Designing a nanobody against phosphomevalonate dehydratase small subunit

Target, phosphomevalonate dehydratase small subunit: MRIAGRPVSEGVARGQVLLSREPITFFGGVDPKTSEVVEPSHPLKGEKLAGKILVFPHSKGSTVGSYVLLRMAKRGVAPAGVVTVRPDEVVIIGCIISGIPSMTGIDEASLGKIRPGSLAEIRVGRSHAELVLYE

Starting nanobody, numbered sequentially along the chain: QWQLVESGGGLVQAGGSLRLSCTASGFTSIPIYTGWYRQTAGNEREWVAFILGGGGRLYADSVKGRFTISRDNAKNTVYLQMNSLKPEDTAVYYCATTRRSGGDPRTYWGQGTPVTVSS

Structure prediction before any mutation:
């Protein structure tokens, strides 16, 4: 299955999909040392973002969350790729400054079609971006 | 010595249009992105639109379909075409560019250009 979107940060990466239907708070909700989701009621609590193709609707919380992504990247524990439904400043800036392949603007209905834990490849060029899911 | 200069702000009636310009000079690195923020008194700056180094364009939901960001590389200028303006678009608009400085990203800001949209 292929899901189209808009490019945010160029690159190609592979990893297991880590899917959330709930927004993610990076500042205070993700530990930048380990990449673990620590926000108490979040569906992904306890999961590590490192090496994953992270798919979620958008971020919430402080714009400082962009630097949480950068801190994870500098420590080698960032997501391998990031896919969002709605563009938001935290993800856009955080992925660009960290060199994390990223795309946005996927159809929200596509979230329901993604099997959690599927192997995926994110492919982001200058004018085209797609998420390729292997089943 | 770098400069980042905005122009094109002013007073406009609701439903009207303005075009903002942001001209960069004196930078030795290429931009990771250049874009526009806006700020009302007593509030944090909010993101409006980005144009990425590769040419991709992204917009905040509040302006999508009304605002268009573009770039003229020959003039080192980024534009924000603002159409169908609303009173809630009233703000000081800031140009910002992010570029690497010594390997780390750094954001450089213009001084701002005021926009007032009257009802």
């Amino acid at each position: 299955m292929r899901i189209a979107g808009r490019p945010v940060s160029e690159g190609v990466a592979r990893g297991q999909v880590l899917l959330s239907r709930e927004p993610i708070t990076f500042f205070g909700g993700v530990d930048p040392k380990t990449s673990e989701v620590v926000e108490p009621s979040h569906p992904l609590k306890g999961e590590k973002l490192a090496g994953k193709i992270l798919v979620f609707p958008h971020s919430k919380g402080s714009t400082v969350g962009s630097y949480v992504l950068l801190r994870m990247a500098k420590r080698g524990v960032a997501p391998a790729g990031v896919v969002t439904v709605r563009p938001d400043e935290v993800v856009i800036i955080g992925c660009i400054i960290s060199g994390i392949p990223s795309m946005t603007g996927i159809d929200e209905a596509s979230l329901g079609k993604i099997r959690p834990g599927s192997l995926a490849e994110i492919r982001v060029g200058r004018s085209h971006a797609e998420l390729v899911l292997y089943e | 010595q770098w400069q980042l200069v905005e122009s094109g702000g002013g007073l406009v009636q609701a439903g009207g249009s303005l075009r903002l310009s942001c001209t960069a000079s004196g930078f030795t690195s290429i931009p990771i992105y250049t874009g526009w923020y806006r700020q009302t008194a007593g509030n944090e700056r909010e993101w409006v639109a980005f144009i990425l180094g590769g040419g991709g364009r992204l917009y905040a939901d509040s302006v999508k379909g009304r605002f268009t960001i573009s770039r003229d590389n020959a003039k080192n200028t980024v534009y924000l075409q603002m159409n169908s303006l609303k009173p809630e678009d009233t703000a000081v608009y800031y140009c910002a560019t992010t570029r690497r400085s010594g390997g780390d990203p750094r954001t450089y800001w213009g001084q701002g250009t005021p926009v007032t949209v009257s009802s």

Every structure and binding effect here is computed rather than measured.

Binder T98 grazes target I97, binder R100 hydrogen-bonds to that residue's backbone, and binder P105 rests against it. Does T98M+R100V+P105F leave predicted binding better or worse than the start?

Result: Worse, so the start remains the incumbent. The mutant has no reliable pose, and the three mutations cannot be judged separately.

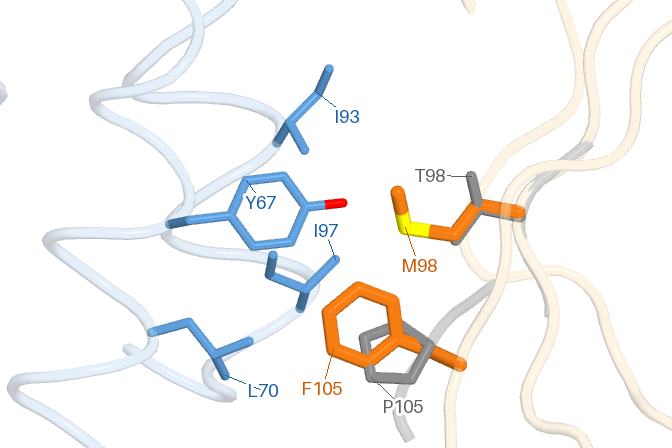
P105F and T98M overlaid on the starting pose near target I93 and I97, with old side chains gray, new ones orange and target residues blue. Dashes in these pictures mark polar contacts in a single prediction; the description keeps to bonds found in a majority of the models.

Binder F50 lies against target E89, I92 and I93, while binder R100 and P105 meet target I97. If the incumbent acquires F50Q+R100S+P105L, which way does binding move?

Result: Sharply downward, the prediction says. No dependable pose emerges. Polar glutamine may suit the target's isoleucines poorly, though it is not tested alone.

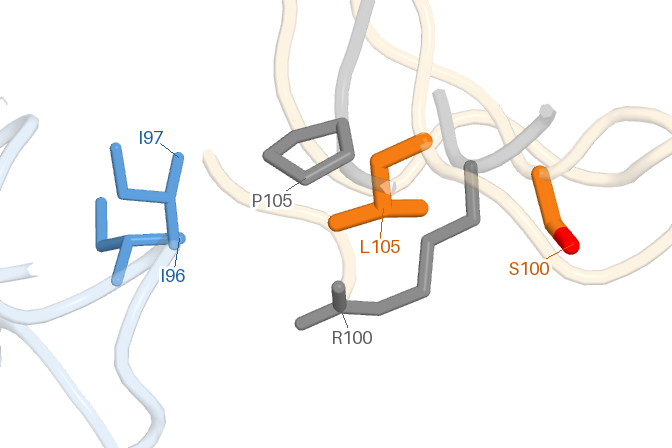
P105L and R100S overlaid on the starting pose near target I96 and I97.

Binder G56, in CDR2, has no steady contact with the target. How would you characterise the impact of G56T on the bound state?

Result: The modelled bound state is stabilised, and this mutant becomes the incumbent. T56 rests on target R6 and hydrogen-bonds to the backbone of target P7, plausibly because threonine offers both a methyl and a hydroxyl. Elsewhere, binder L58 gains contact with target P87, and binder D104 loses its salt bridge to target K74.

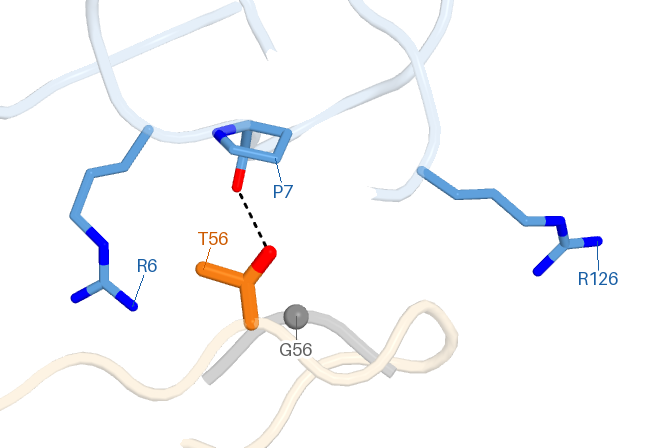
G56T beside target R6, P7 and R126.

Binder L52 touches target V8 and I96, binder R57 makes a backbone hydrogen bond to target R6, and binder D104 skims target K74. Does L52F+R57L+D104Y bind better or worse than the incumbent?

Result: Far worse, by prediction. The mutant cannot be placed with confidence, so contacts offer no explanation.

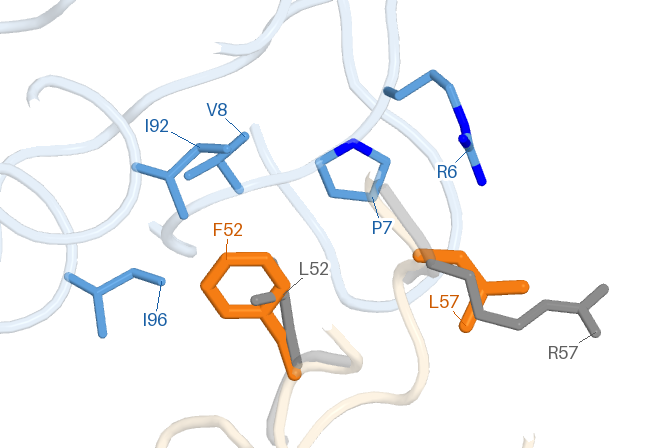
L52F and R57L overlaid on the incumbent's pose near target R6, V8 and I96.

Suppose only binder L52 changes, where it meets target V8 and I96. Which direction would binding move with L52N?

Result: Steeply downward in the computation, with no trustworthy pose. Asparagine is near leucine in size but polar, which suggests that this spot needs a hydrophobic side chain.

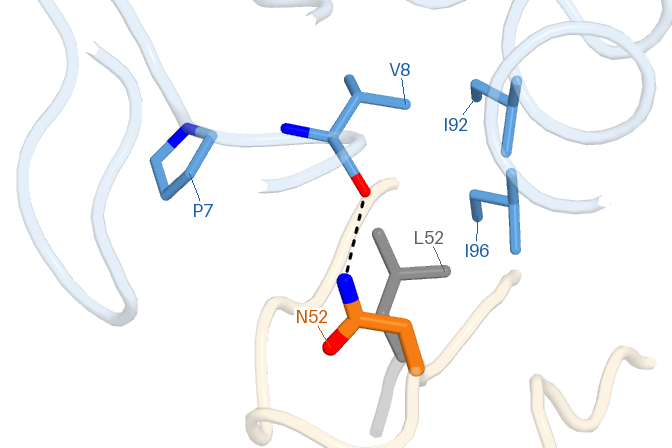
L52N among target P7, V8, I92 and I96.

Binder P105, in CDR3, sits against I97 on a target helix. What does P105I do to the bound state?

Result: It is predicted to be stabilised, and P105I joins the incumbent. I105 keeps the contact with target I97, although binder I32 eases away from target I96. Isoleucine may fit this nonpolar surface better, or losing proline may relax the loop.

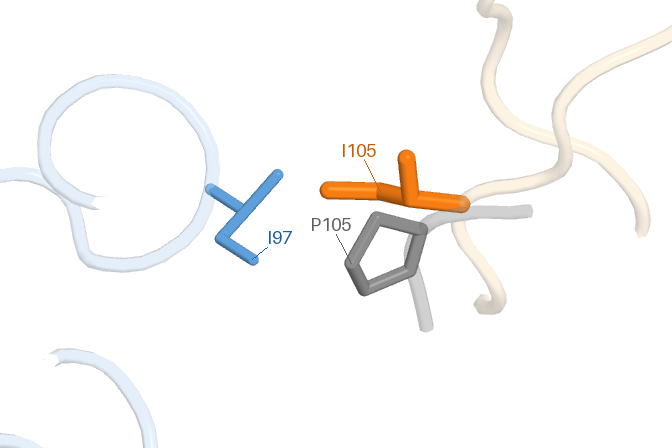
P105I beside target I97.

Binder R57 has its backbone hydrogen bond to target R6, and binder L58 nestles against target P87 and I92. Can you tell whether R57W+L58D improves or weakens binding?

Result: Predicted binding is much weaker, and the pose is uncertain. Burying aspartate's charge against nonpolar residues is a likely cost, but the tryptophan could also contribute.

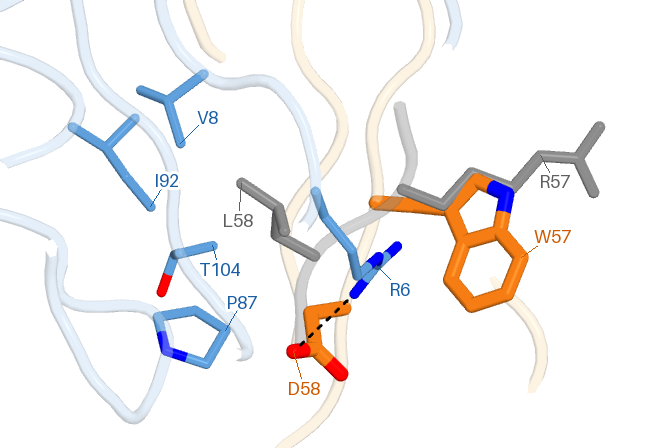
L58D and R57W near target R6, P87 and I92.

Binder I32 now only brushes target I96, while binder L58 still covers target P87 and I92. If the incumbent takes on I32L+L58F, where does binding go?

Result: A long way down, as modelled. L32 contacts target I96, and F58 spreads across target R6, V8, P87, I92 and T104. However, binder W47 loses target P87 and I92, and binder T56 loses its hydrogen bond. The larger ring may gain its contacts by displacing its neighbours.

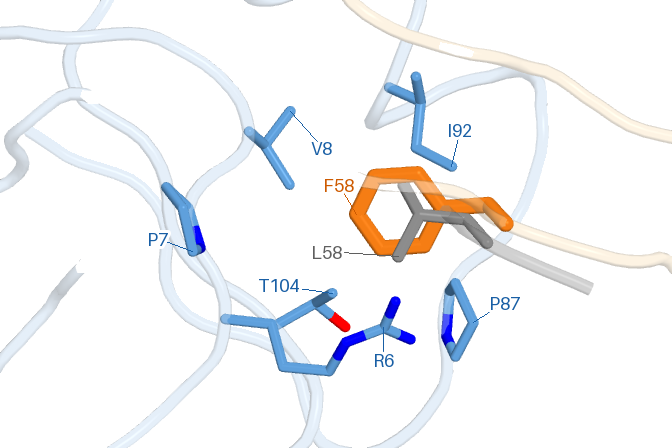
L58F among target R6, V8, P87, I92 and T104.

Binder T56 hydrogen-bonds to the backbone of target P7, and binder Y59 just reaches target P87. How does T56D+Y59G affect the bound state?

Result: The computed bound state is strongly destabilised, and no clear pose is found. Aspartate lacks threonine's hydrogen-bond donor and glycine may loosen the backbone, so either could be responsible.

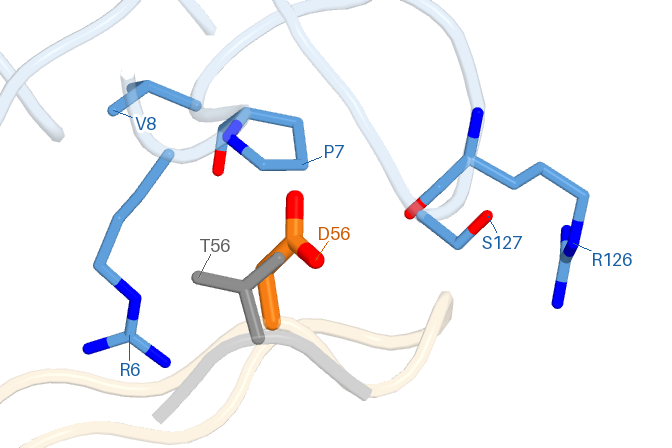
T56D overlaid on the incumbent's pose near target R6, P7 and R126.

Binder T56 and R57 hydrogen-bond to target P7 and R6 respectively, and binder L58 meets target P87 and I92. Does T56L+R57T+L58F leave binding better or worse?

Result: Far worse, according to the prediction. L56 touches target P7 without the hydrogen bond, T57 keeps the backbone bond, and F58 again spreads widely. Binder W47 loses target I92, and binder L52 loses target V8. Both F58 mutants disturb W47, which strengthens the suspicion of crowding.

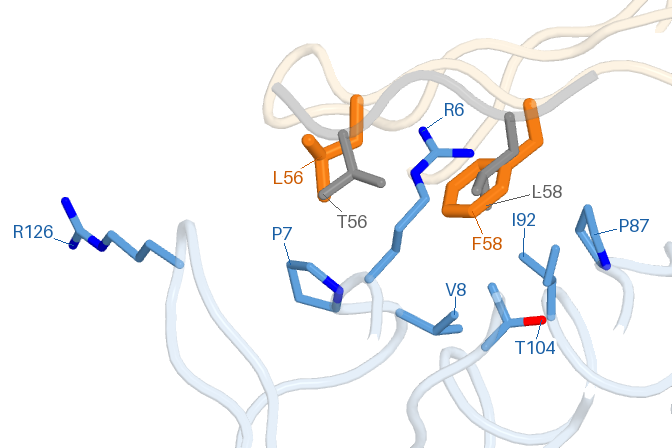
L58F and T56L near target P7, V8, P87 and I92.

Binder L58 leans on target P87 and I92, whereas binder T98 now has no lasting contact. Which way would L58D+T98V move binding?

Result: Far downward, it is predicted, with no reliable pose. Both mutants containing D58 fare badly, pointing to charge being unwelcome there, though neither isolates it.

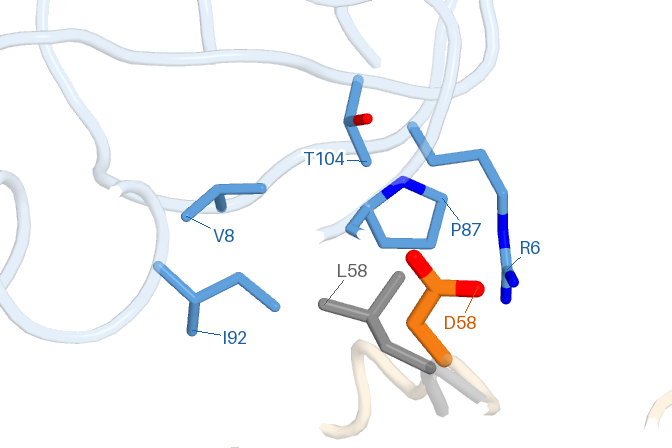
L58D overlaid on the incumbent's pose near target V8, P87 and I92.

Binder R57 holds target R6 through a backbone hydrogen bond, and binder T98 remains without a steady partner. What is the impact of R57T+T98L on the bound state?

Result: It is stabilised in the model, and both mutations are carried forward. T57 keeps the backbone bond and adds a hydrogen bond to target R6, while L98 lightly touches target I96 and I97. Binder T56 loses its hydrogen bond but lies against target R6 and P7. The gain could come from the new bond, the added hydrophobic surface, or both.

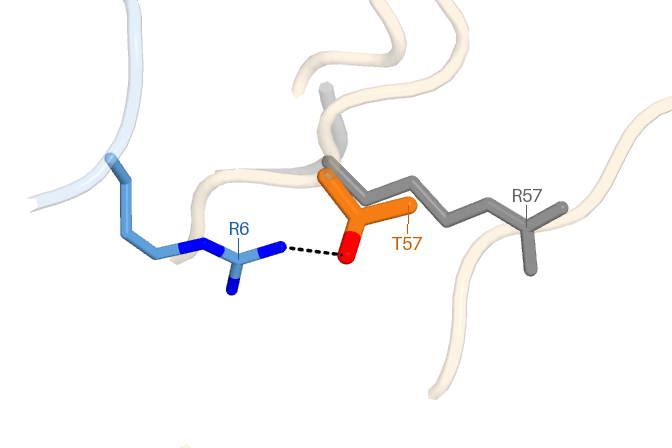
R57T beside target R6.

Binder F50 presses on target I92 and I93, and binder L98 skims target I96 and I97. Is binding better or worse with F50R+L98V?

Result: Much worse, as computed, and the pose is unresolved. Arginine probably sits badly against the isoleucines, and the shorter valine may give up some reach.

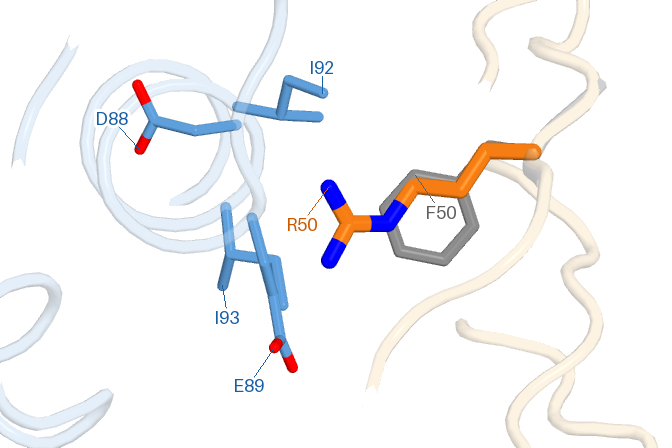
F50R overlaid on the incumbent's pose near target D88, E89, I92 and I93.

Binder T56 rests on target R6 and P7, and binder Y59 grazes target P87. Were the incumbent to acquire T56V+Y59H, where would binding head?

Result: Predicted binding falls steeply, with no convincing pose. Valine has threonine's shape without its hydroxyl, so that group may matter, or Y59 may support the loop. The contacts do not settle which.

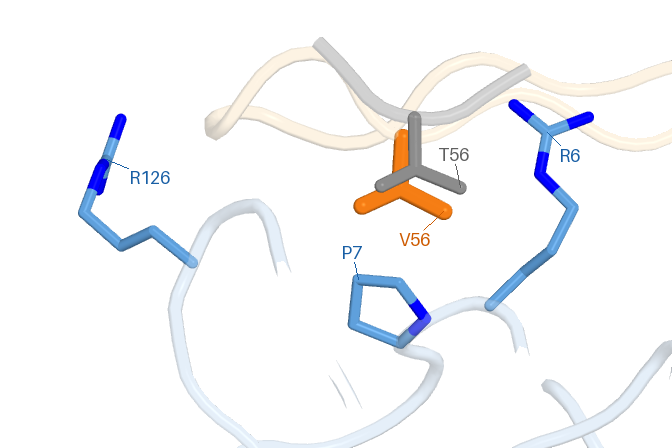
T56V overlaid on the incumbent's pose near target R6, P7 and R126.

The ring of binder F50 covers target I92 and I93. How would you describe the effect of F50L alone on the bound state?

Result: The predicted complex is greatly destabilised. L50 scarcely reaches target I92 and loses I93, although binder L58 gains contact with target R6. Being hydrophobic is apparently not enough here, and the ring's size and shape seem to matter.

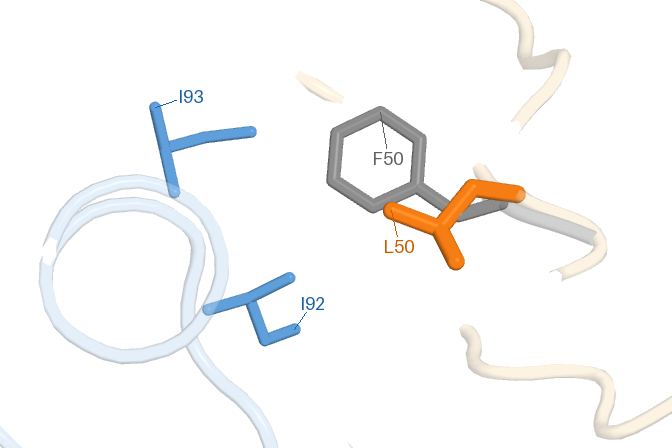
F50L beside target I92 and I93.

Binder Y33, in CDR1, lies against target I93. Does Y33R leave the nanobody binding better or worse than the incumbent?

Result: Far worse in the prediction. No pose is dependable, but a charged side chain is presumably a poor partner for this nonpolar helix face.

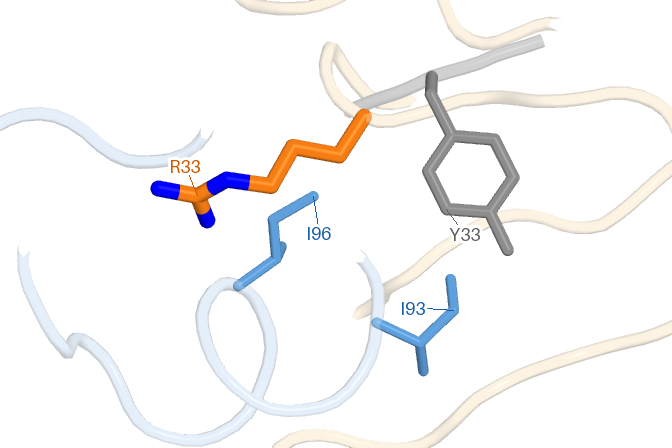
Y33R near target I93 and I96.

Binder Y33 touches target I93, binder G53 makes a backbone hydrogen bond to target R126, and binder T57 hydrogen-bonds to target R6. With Y33L+G53D+T57K, which direction would binding move?

Result: Sharply upward, by prediction, and this mutant becomes the incumbent. L33 lightly touches target I92, I93 and I96. D53 keeps the backbone bond and adds a salt bridge to target R126, while K57 retains only the backbone bond to target R6. The new charge pair is a plausible contributor, but none of the three mutations is tested alone.

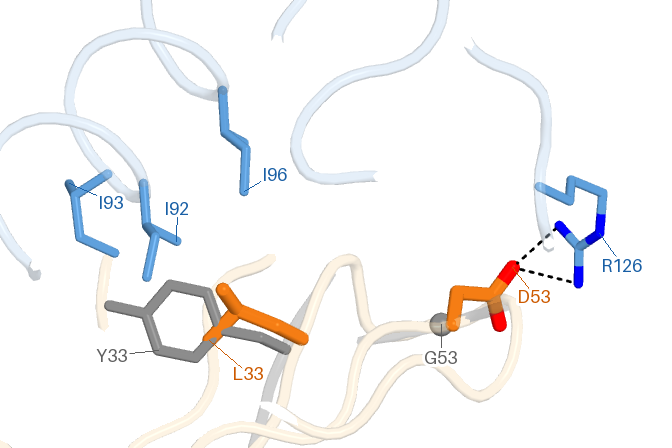
Y33L and G53D near target I92, I93, I96 and R126.

The best design overall carries Y33L+G53D+G56T+R57K+T98L+P105I. It has a confidently modelled interface and is predicted to bind far better than the start.

Its sequence: QWQLVESGGGLVQAGGSLRLSCTASGFTSIPILTGWYRQTAGNEREWVAFILDGGTKLYADSVKGRFTISRDNAKNTVYLQMNSLKPEDTAVYYCATLRRSGGDIRTYWGQGTPVTVSS

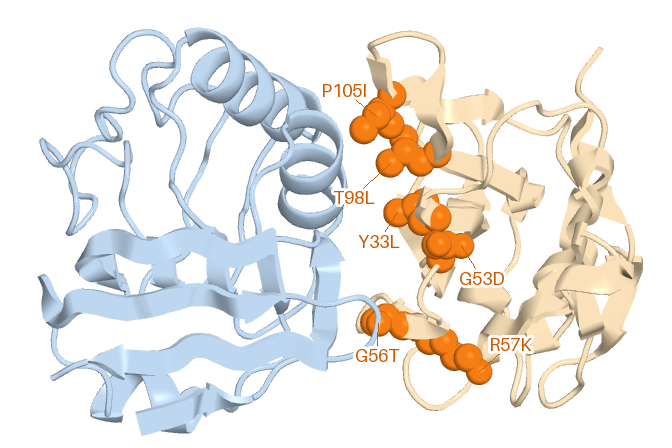
The whole final complex, with the target pale blue, the binder pale orange and side chains that differ from the start as orange spheres.

What, then, does this target want? The predictions favour hydrophobic cover for target I92, I93, I96 and I97 and nearby V8 and P87, supplied by binder I32, W47, F50, L52, L58, L98 and I105. Single mutations support phenylalanine over leucine at binder position 50, leucine over asparagine at 52, and isoleucine over proline at 105.

Around that patch they favour polar partners, with binder T56 against target R6 and P7, and binder D53 paired with target R126. Binder position 57 keeps its backbone bond to target R6 as arginine, threonine or lysine. In the framework, binder Y37 hydrogen-bonds to target E89 and binder D61 forms a salt bridge with target R86, though neither is varied.

The predictions disfavour arginine at binder position 33 and, on the weaker evidence of combined mutations, arginine at 50, aspartate or phenylalanine at 58, and replacing T56 and Y59. They appear to reward side chains that fit alongside their neighbours over those that simply touch more of the target.